Our target is a bacterial protein containing a DUF86 domain. The site is a mostly helical surface with some adjoining loop residues, where charged and hydrophobic side chains lie close together.

The target's sequence is: MIRRRLQKLGEHLDILRKTQQYSRSEFVDDPHLYGSAERFLQLSIEAINDVASHVAVDENLGAAERAQDLPHIFESEGLIGGELRDQWADMIGFRNVLVHDYIDIDRTIVHDAIQNRLGEIERLRSVFARYL

We start from this 93-residue helical minibinder: SVLATIGRLIIRANKVDDLELKDELVNILGLLGHILRSSGSISKKQLAFLRSKKDALAAYRSDSPEGEALRKEAVAFLESVFAEAERQNAASQ

Computed backbone of the complex, before any changes:
Amino acid sequence: MIRRRLQKLGEHLDILRKTQQYSRSEFVDDPHLYGSAERFLQLSIEAINDVASHVAVDENLGAAERAQDLPHIFESEGLIGGELRDQWADMIGFRNVLVHDYIDIDRTIVHDAIQNRLGEIERLRSVFARYL
Amino acid sequence: SVLATIGRLIIRANKVDDLELKDELVNILGLLGHILRSSGSISKKQLAFLRSKKDALAAYRSDSPEGEALRKEAVAFLESVFAEAERQNAASQ
Repeated sequence: MIRRRLQKLGEHLDILRKTQQYSRSEFVDDPHLYGSAERFLQLSIEAINDVASHVAVDENLGAAERAQDLPHIFESEGLIGGELRDQWADMIGFRNVLVHDYIDIDRTIVHDAIQNRLGEIERLRSVFARYL
Repeated sequence: SVLATIGRLIIRANKVDDLELKDELVNILGLLGHILRSSGSISKKQLAFLRSKKDALAAYRSDSPEGEALRKEAVAFLESVFAEAERQNAASQ
């Protein structure tokens, strides 16, 4: 379960990295670009949360009733620092808005995530790779 | 700092027993945090979207006294952030 989801996350990140080559204007004007990016960002954050939920159960770290509980659980156990906890928590909120308000969202927000925040997702992937 | 306050408010929101309020707080604060981490500033278009989310939060009412206190605090915090963003956007014109 963990291995397969981390492998899929790597594939999603590869697609998102290829999308980095497009300018802000190219990205926001092309539904194939922003539609793909929105979907793969959502899937990447969900994969992180799904793996984290399994790890929390397997390692008896505490119950996570909702995805937004996970960053605090891992930080309180000393498995991530406060900066990564806050970055992860912000991503969960961003993902929720992306899913529920996708019609109204400013796609420059999505482009900025692809340009600037994939490293944070990669760091979380590395944290969870320890449980393989 | 603004990012630190966002983090503290999200931690408090996760303890609220009103799930609808919890979700709304996490969503707007998380999105604001994302914008600030990504670009360090809030564009006029982003600000309009965030204000619509804040207005919905301001209109919400919770049966939880702790939730109501947090809701009011979050709304006040968001207003202060948005006022500063408006000043910065005007100064850039």

Nothing here is measured in a laboratory: all structures and binding effects are computational predictions. Each step makes substitutions in the binder and is compared with the running best.

## Step 1: Q46E

With Q46E, predicted binding comes out much weaker than for the starting design. Q46, on the binder's third helix, rests against target D106 and I109. The variant has no reliable placement on the target, so we can only infer that a negative charge is unwelcome beside D106.

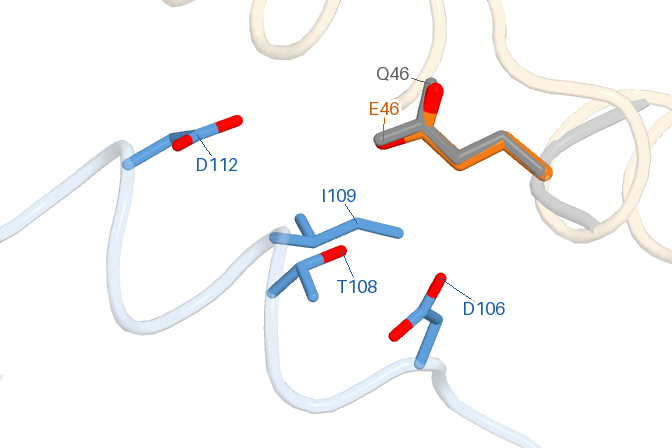
Q46E near target D106, T108, I109 and D112, with the old side chain gray, the new one orange and target residues blue. In every panel, a dashed line is a polar contact in that particular model; the discussion ignores those that don't recur across predictions.

## Step 2: Q46N

In the modelled complex, Q46N is an affinity-enhancing change. The shorter amide gives up target I109 but stays against D106 and hydrogen-bonds to its backbone, suggesting a better-matched reach. Binder S39 also gains a hydrogen bond to target D112. We carry N46 forward.

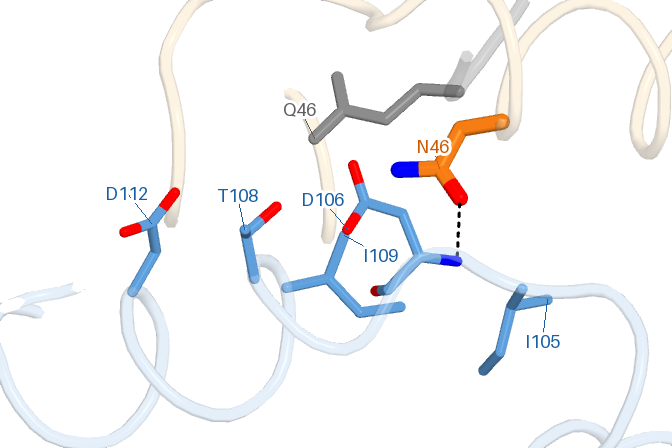
Q46N beside target I105, D106 and I109.

## Step 3: H34L

The H34L variant's predicted engagement with the target fades sharply. H34, on the second helix, lies against target F94, I109 and A113, hydrogen-bonding to R117 and the I109 backbone. Leucine retains F94 and R117 but loses I109 and A113, and binder S38 loses contacts too. A branched side chain seems to fill this space less well than a flat ring.

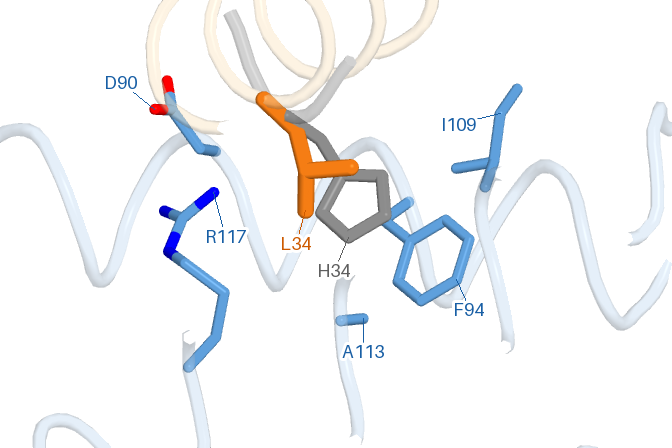
H34L among target F94, I109, A113 and R117.

## Step 4: G30A

Set against the running best, G30A is far inferior in predicted binding. G30, on the second helix, only grazes target D90, G93 and F94. Alanine yields no dependable complex, perhaps because the helices approach too closely here to admit even a methyl group.

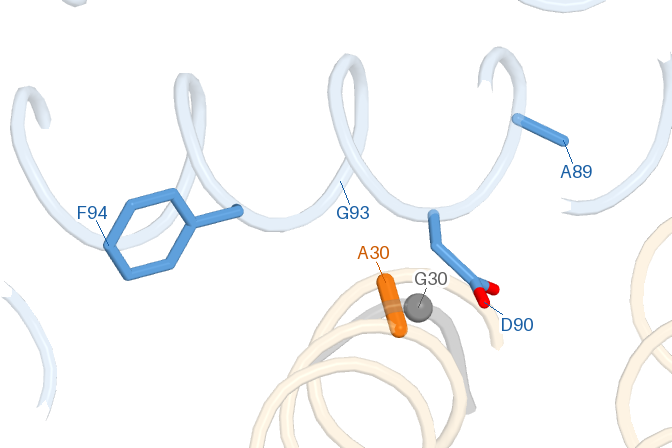
G30A facing target D90, G93 and F94.

## Step 5: S38D

With S38D, computed binding comes out far weaker. S38, late in the second helix, touches target D112 and R117, and its backbone hydrogen-bonds to N116. The variant sits differently, with D38 hydrogen-bonded to target Y34 and salt-bridged to R107. The original site probably cannot accommodate a larger, negative group beside D112.

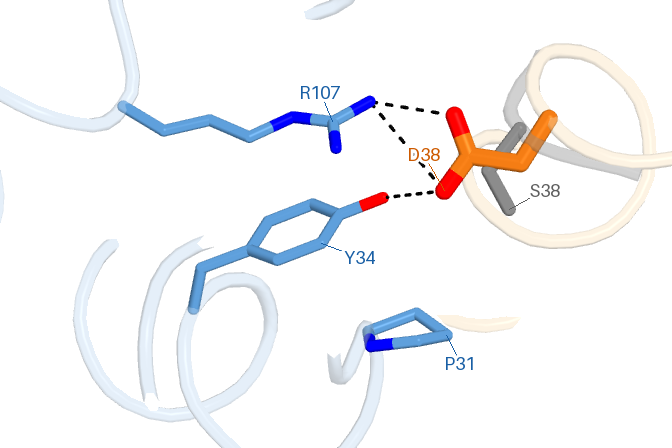
S38D near target P31, Y34 and R107, with the old binder laid onto the new pose.

## Step 6: L19F/L31I

L19F/L31I is predicted to reduce affinity greatly. Both positions are on the second helix, where L19 brushes target R66 and L31 rests on V97. No trustworthy arrangement emerges for the variant. The added bulk at 19 or the altered branching at 31 could be responsible, and we cannot separate them.

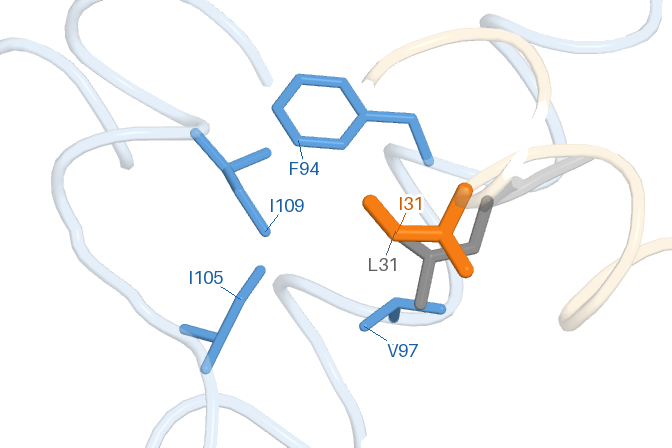
L31I near target F94, V97, I105 and I109.

## Step 7: S38A

With S38A, predicted engagement intensifies greatly. Alanine keeps serine's contacts with target D112 and R117 and the backbone hydrogen bond to N116, while binder I11 newly touches target R85. These contacts hardly explain so large a gain. Alanine may stabilize the helix and avoid burying a hydroxyl. A38 joins N46 in the running best.

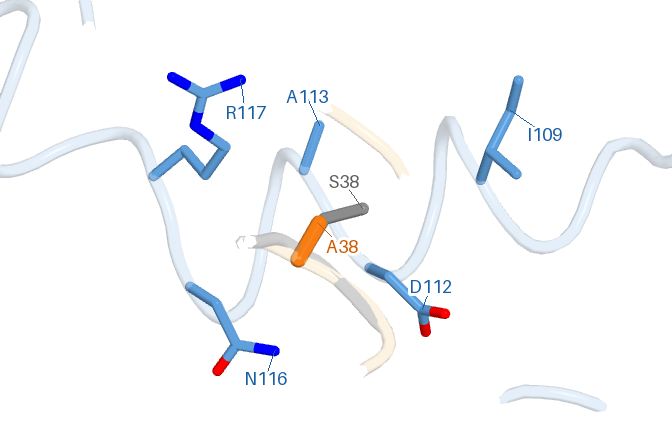
S38A beside target D112, A113, N116 and R117.

## Step 8: N46E

Compared with the running best, N46E proves far inferior in modelled binding. The hydrogen bond to the backbone of target D106 disappears. Glutamate reaches I109 but brings its charge close to that of D106, supporting the repulsion we suspected in step 1.

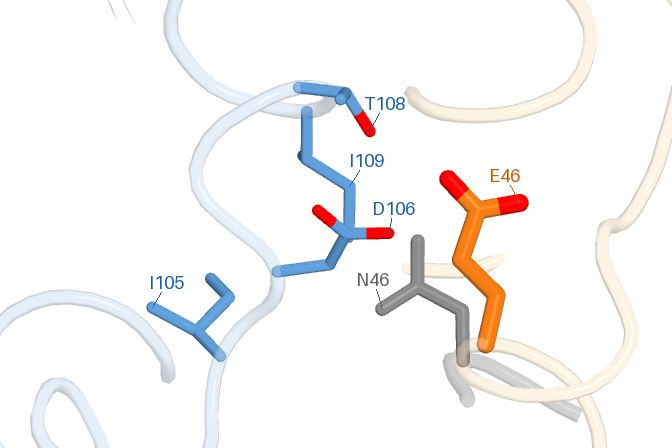
N46E beside target D106 and I109.

## Step 9: L19D/H34F

With L19D/H34F, predicted binding comes out about equal to the running best. D19 turns a glancing contact with target R66 into a salt bridge. F34 gives up histidine's hydrogen bonds but keeps F94, I109 and A113 and also lies against target D90, M91 and R117. The substitutions may each be neutral or may offset one another, and neither is kept from this step.

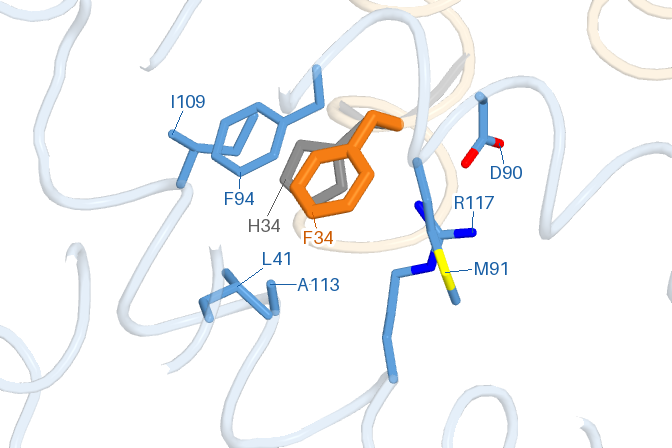
H34F among target D90, M91, F94, I109, A113 and R117.

## Step 10: D23A

In the computed complex, D23A is a strongly affinity-reducing change. D23, early in the second helix, forms a salt bridge with target R66 and a hydrogen bond with Q68. Alanine can make neither and holds no lasting contact, so the carboxylate appears to anchor this end of the helix.

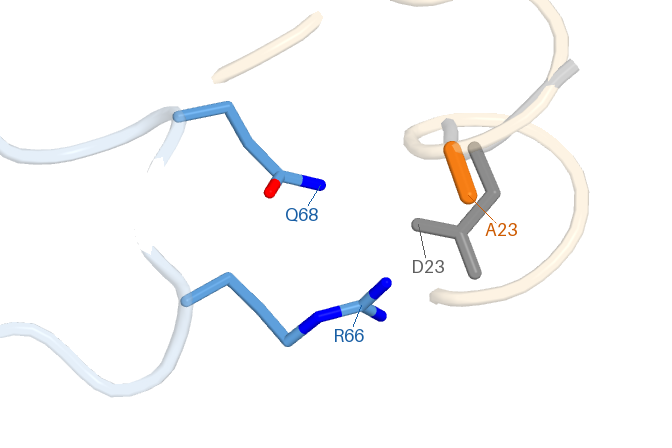
D23A opposite target R66 and Q68.

## Step 11: R37K/A38S

The R37K/A38S variant's predicted engagement falls away steeply. R37, on the second helix, salt-bridges to target D90 and lies along Q87 and R117, while A38 sits by D112. The variant finds no convincing position on the target. Restoring serine undoes the large gain of step 7, so we cannot tell whether lysine adds any harm.

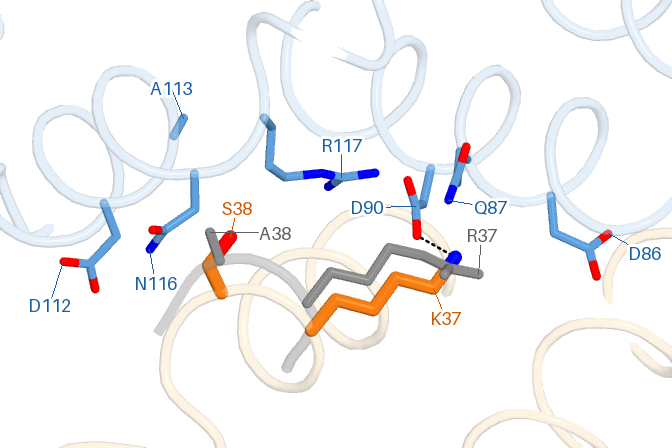
R37K/A38S near target Q87, D90, D112, N116 and R117.

## Step 12: L31F/H34F

Set against the running best, L31F/H34F shows superior predicted binding. Where L31 touches only target V97, F31 also reaches F94 and I105. F34 again spreads across target D90, M91, F94, I109, A113 and R117, and its backbone now hydrogen-bonds to D90. Together the rings plausibly cover the hydrophobic patch around F94 more fully, though neither is introduced alone. We carry both forward.

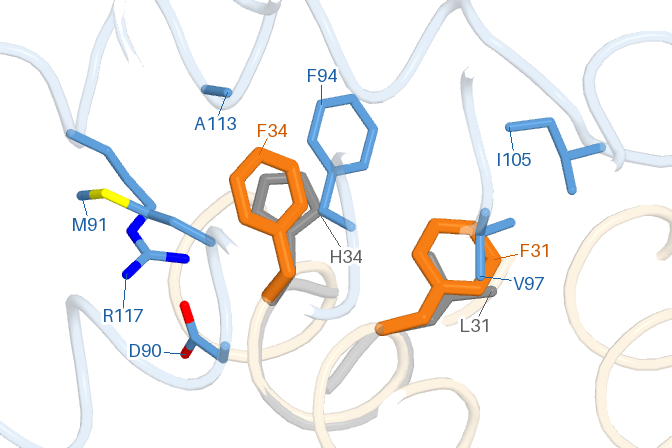
L31F/H34F around target M91, F94, V97, I105 and A113.

## Step 13: S43N/K53G

With S43N/K53G, modelled binding comes out much weaker. S43, in the loop before the third helix, nestles against target D106 and hydrogen-bonds to it, and asparagine keeps only the bond. Glycine removes K53's faint contact with target D101 and may loosen the third helix. Binder K45 also loses contacts with target I103 and I105. Either substitution could be the cause.

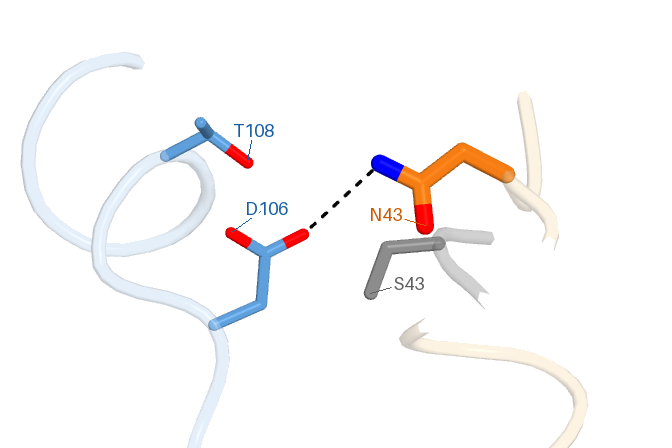
S43N beside target D106 and T108.

## Step 14: R37S

R37S is predicted to reduce affinity. Serine still touches target R117, but loses the salt bridge to D90 and the contacts with D86 and Q87. Binder F34 and A38 also slip off target I109. Arginine's reach and pairing with D90 apparently outweigh its closeness to the positive R117.

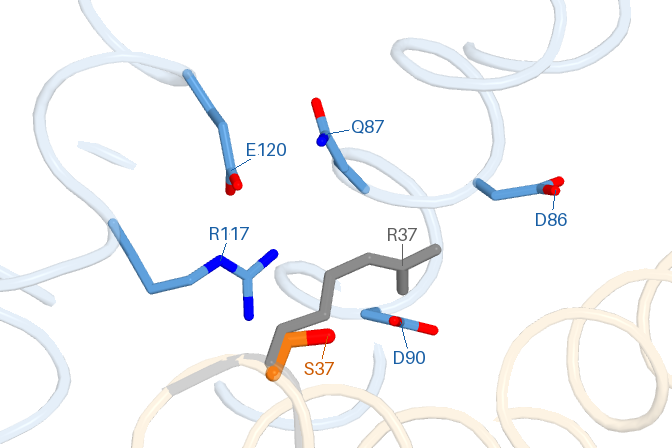
R37S near target D86, Q87, D90 and R117.

## Step 15: F31V

With F31V, computed engagement fades markedly. Valine keeps target V97 but no longer reaches F94 or I105. This single substitution shows that position 31 matters in the running best, probably because a large ring can bridge those hydrophobic side chains.

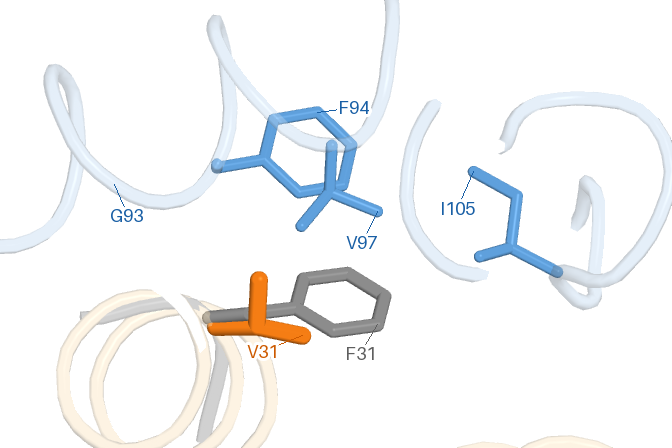
F31V facing target F94, V97 and I105.

## Step 16: K45R/N46R

Against the running best, K45R/N46R is inferior in predicted binding. K45, on the third helix, lies along target D104, I105 and D106 and hydrogen-bonds to the backbone of I103 and I105, whereas R45 only skims D104 and D106. R46 trades asparagine's backbone hydrogen bond for a salt bridge with target D106 and contact with I109. The new charge pairing seems not to repay the lost fit, though we cannot divide the effect between the substitutions.

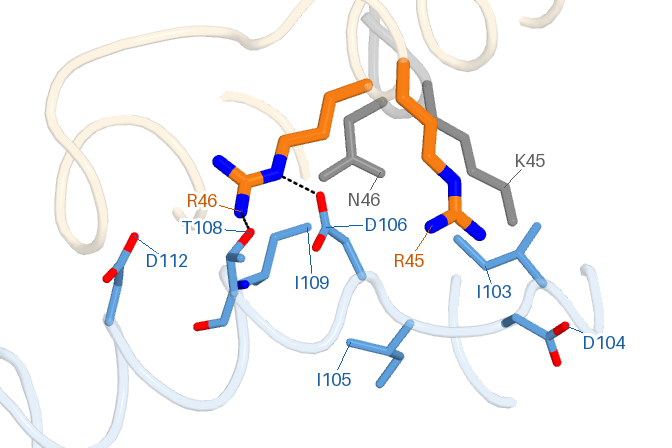
K45R/N46R along target I103, D104, I105, D106 and I109.

## What the target asks of a binder

The overall best is the design from step 12, carrying L31F/H34F/S38A/Q46N, and it is predicted to bind far better than the starting design.

Its sequence is: SVLATIGRLIIRANKVDDLELKDELVNILGFLGFILRASGSISKKNLAFLRSKKDALAAYRSDSPEGEALRKEAVAFLESVFAEAERQNAASQ

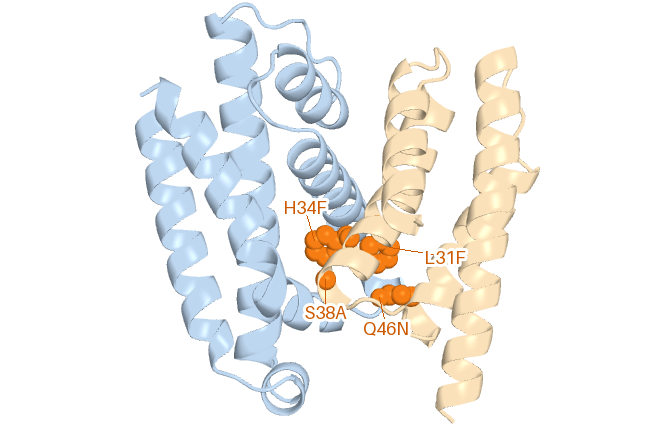
The final complex, with the target pale blue, the binder pale orange and side chains that differ from the start as orange spheres.

The binder's second helix carries most of the interface. At its center, the predictions favor phenylalanines at 31 and 34 together, covering target M91, F94, V97, I105, I109 and A113. Beside them, they favor small residues: glycine at 30, and alanine at 38 against target D112 and R117.

Around that center, they favor polar side chains with matching partners: binder D23 for target R66 and Q68, and binder R37 for target D90. The short, neutral amide of N46 suits the backbone of target D106. Binder S43 and K45 are best retained along the same stretch of target, although they are changed only alongside other substitutions.

The predictions argue against acids at 38 or 46, even a methyl at 30, valine at 31, leucine at 34, and trimming away the charged side chains at 23 or 37. A new salt bridge is no guarantee of better predicted binding, and close fit seems to count for at least as much on this surface.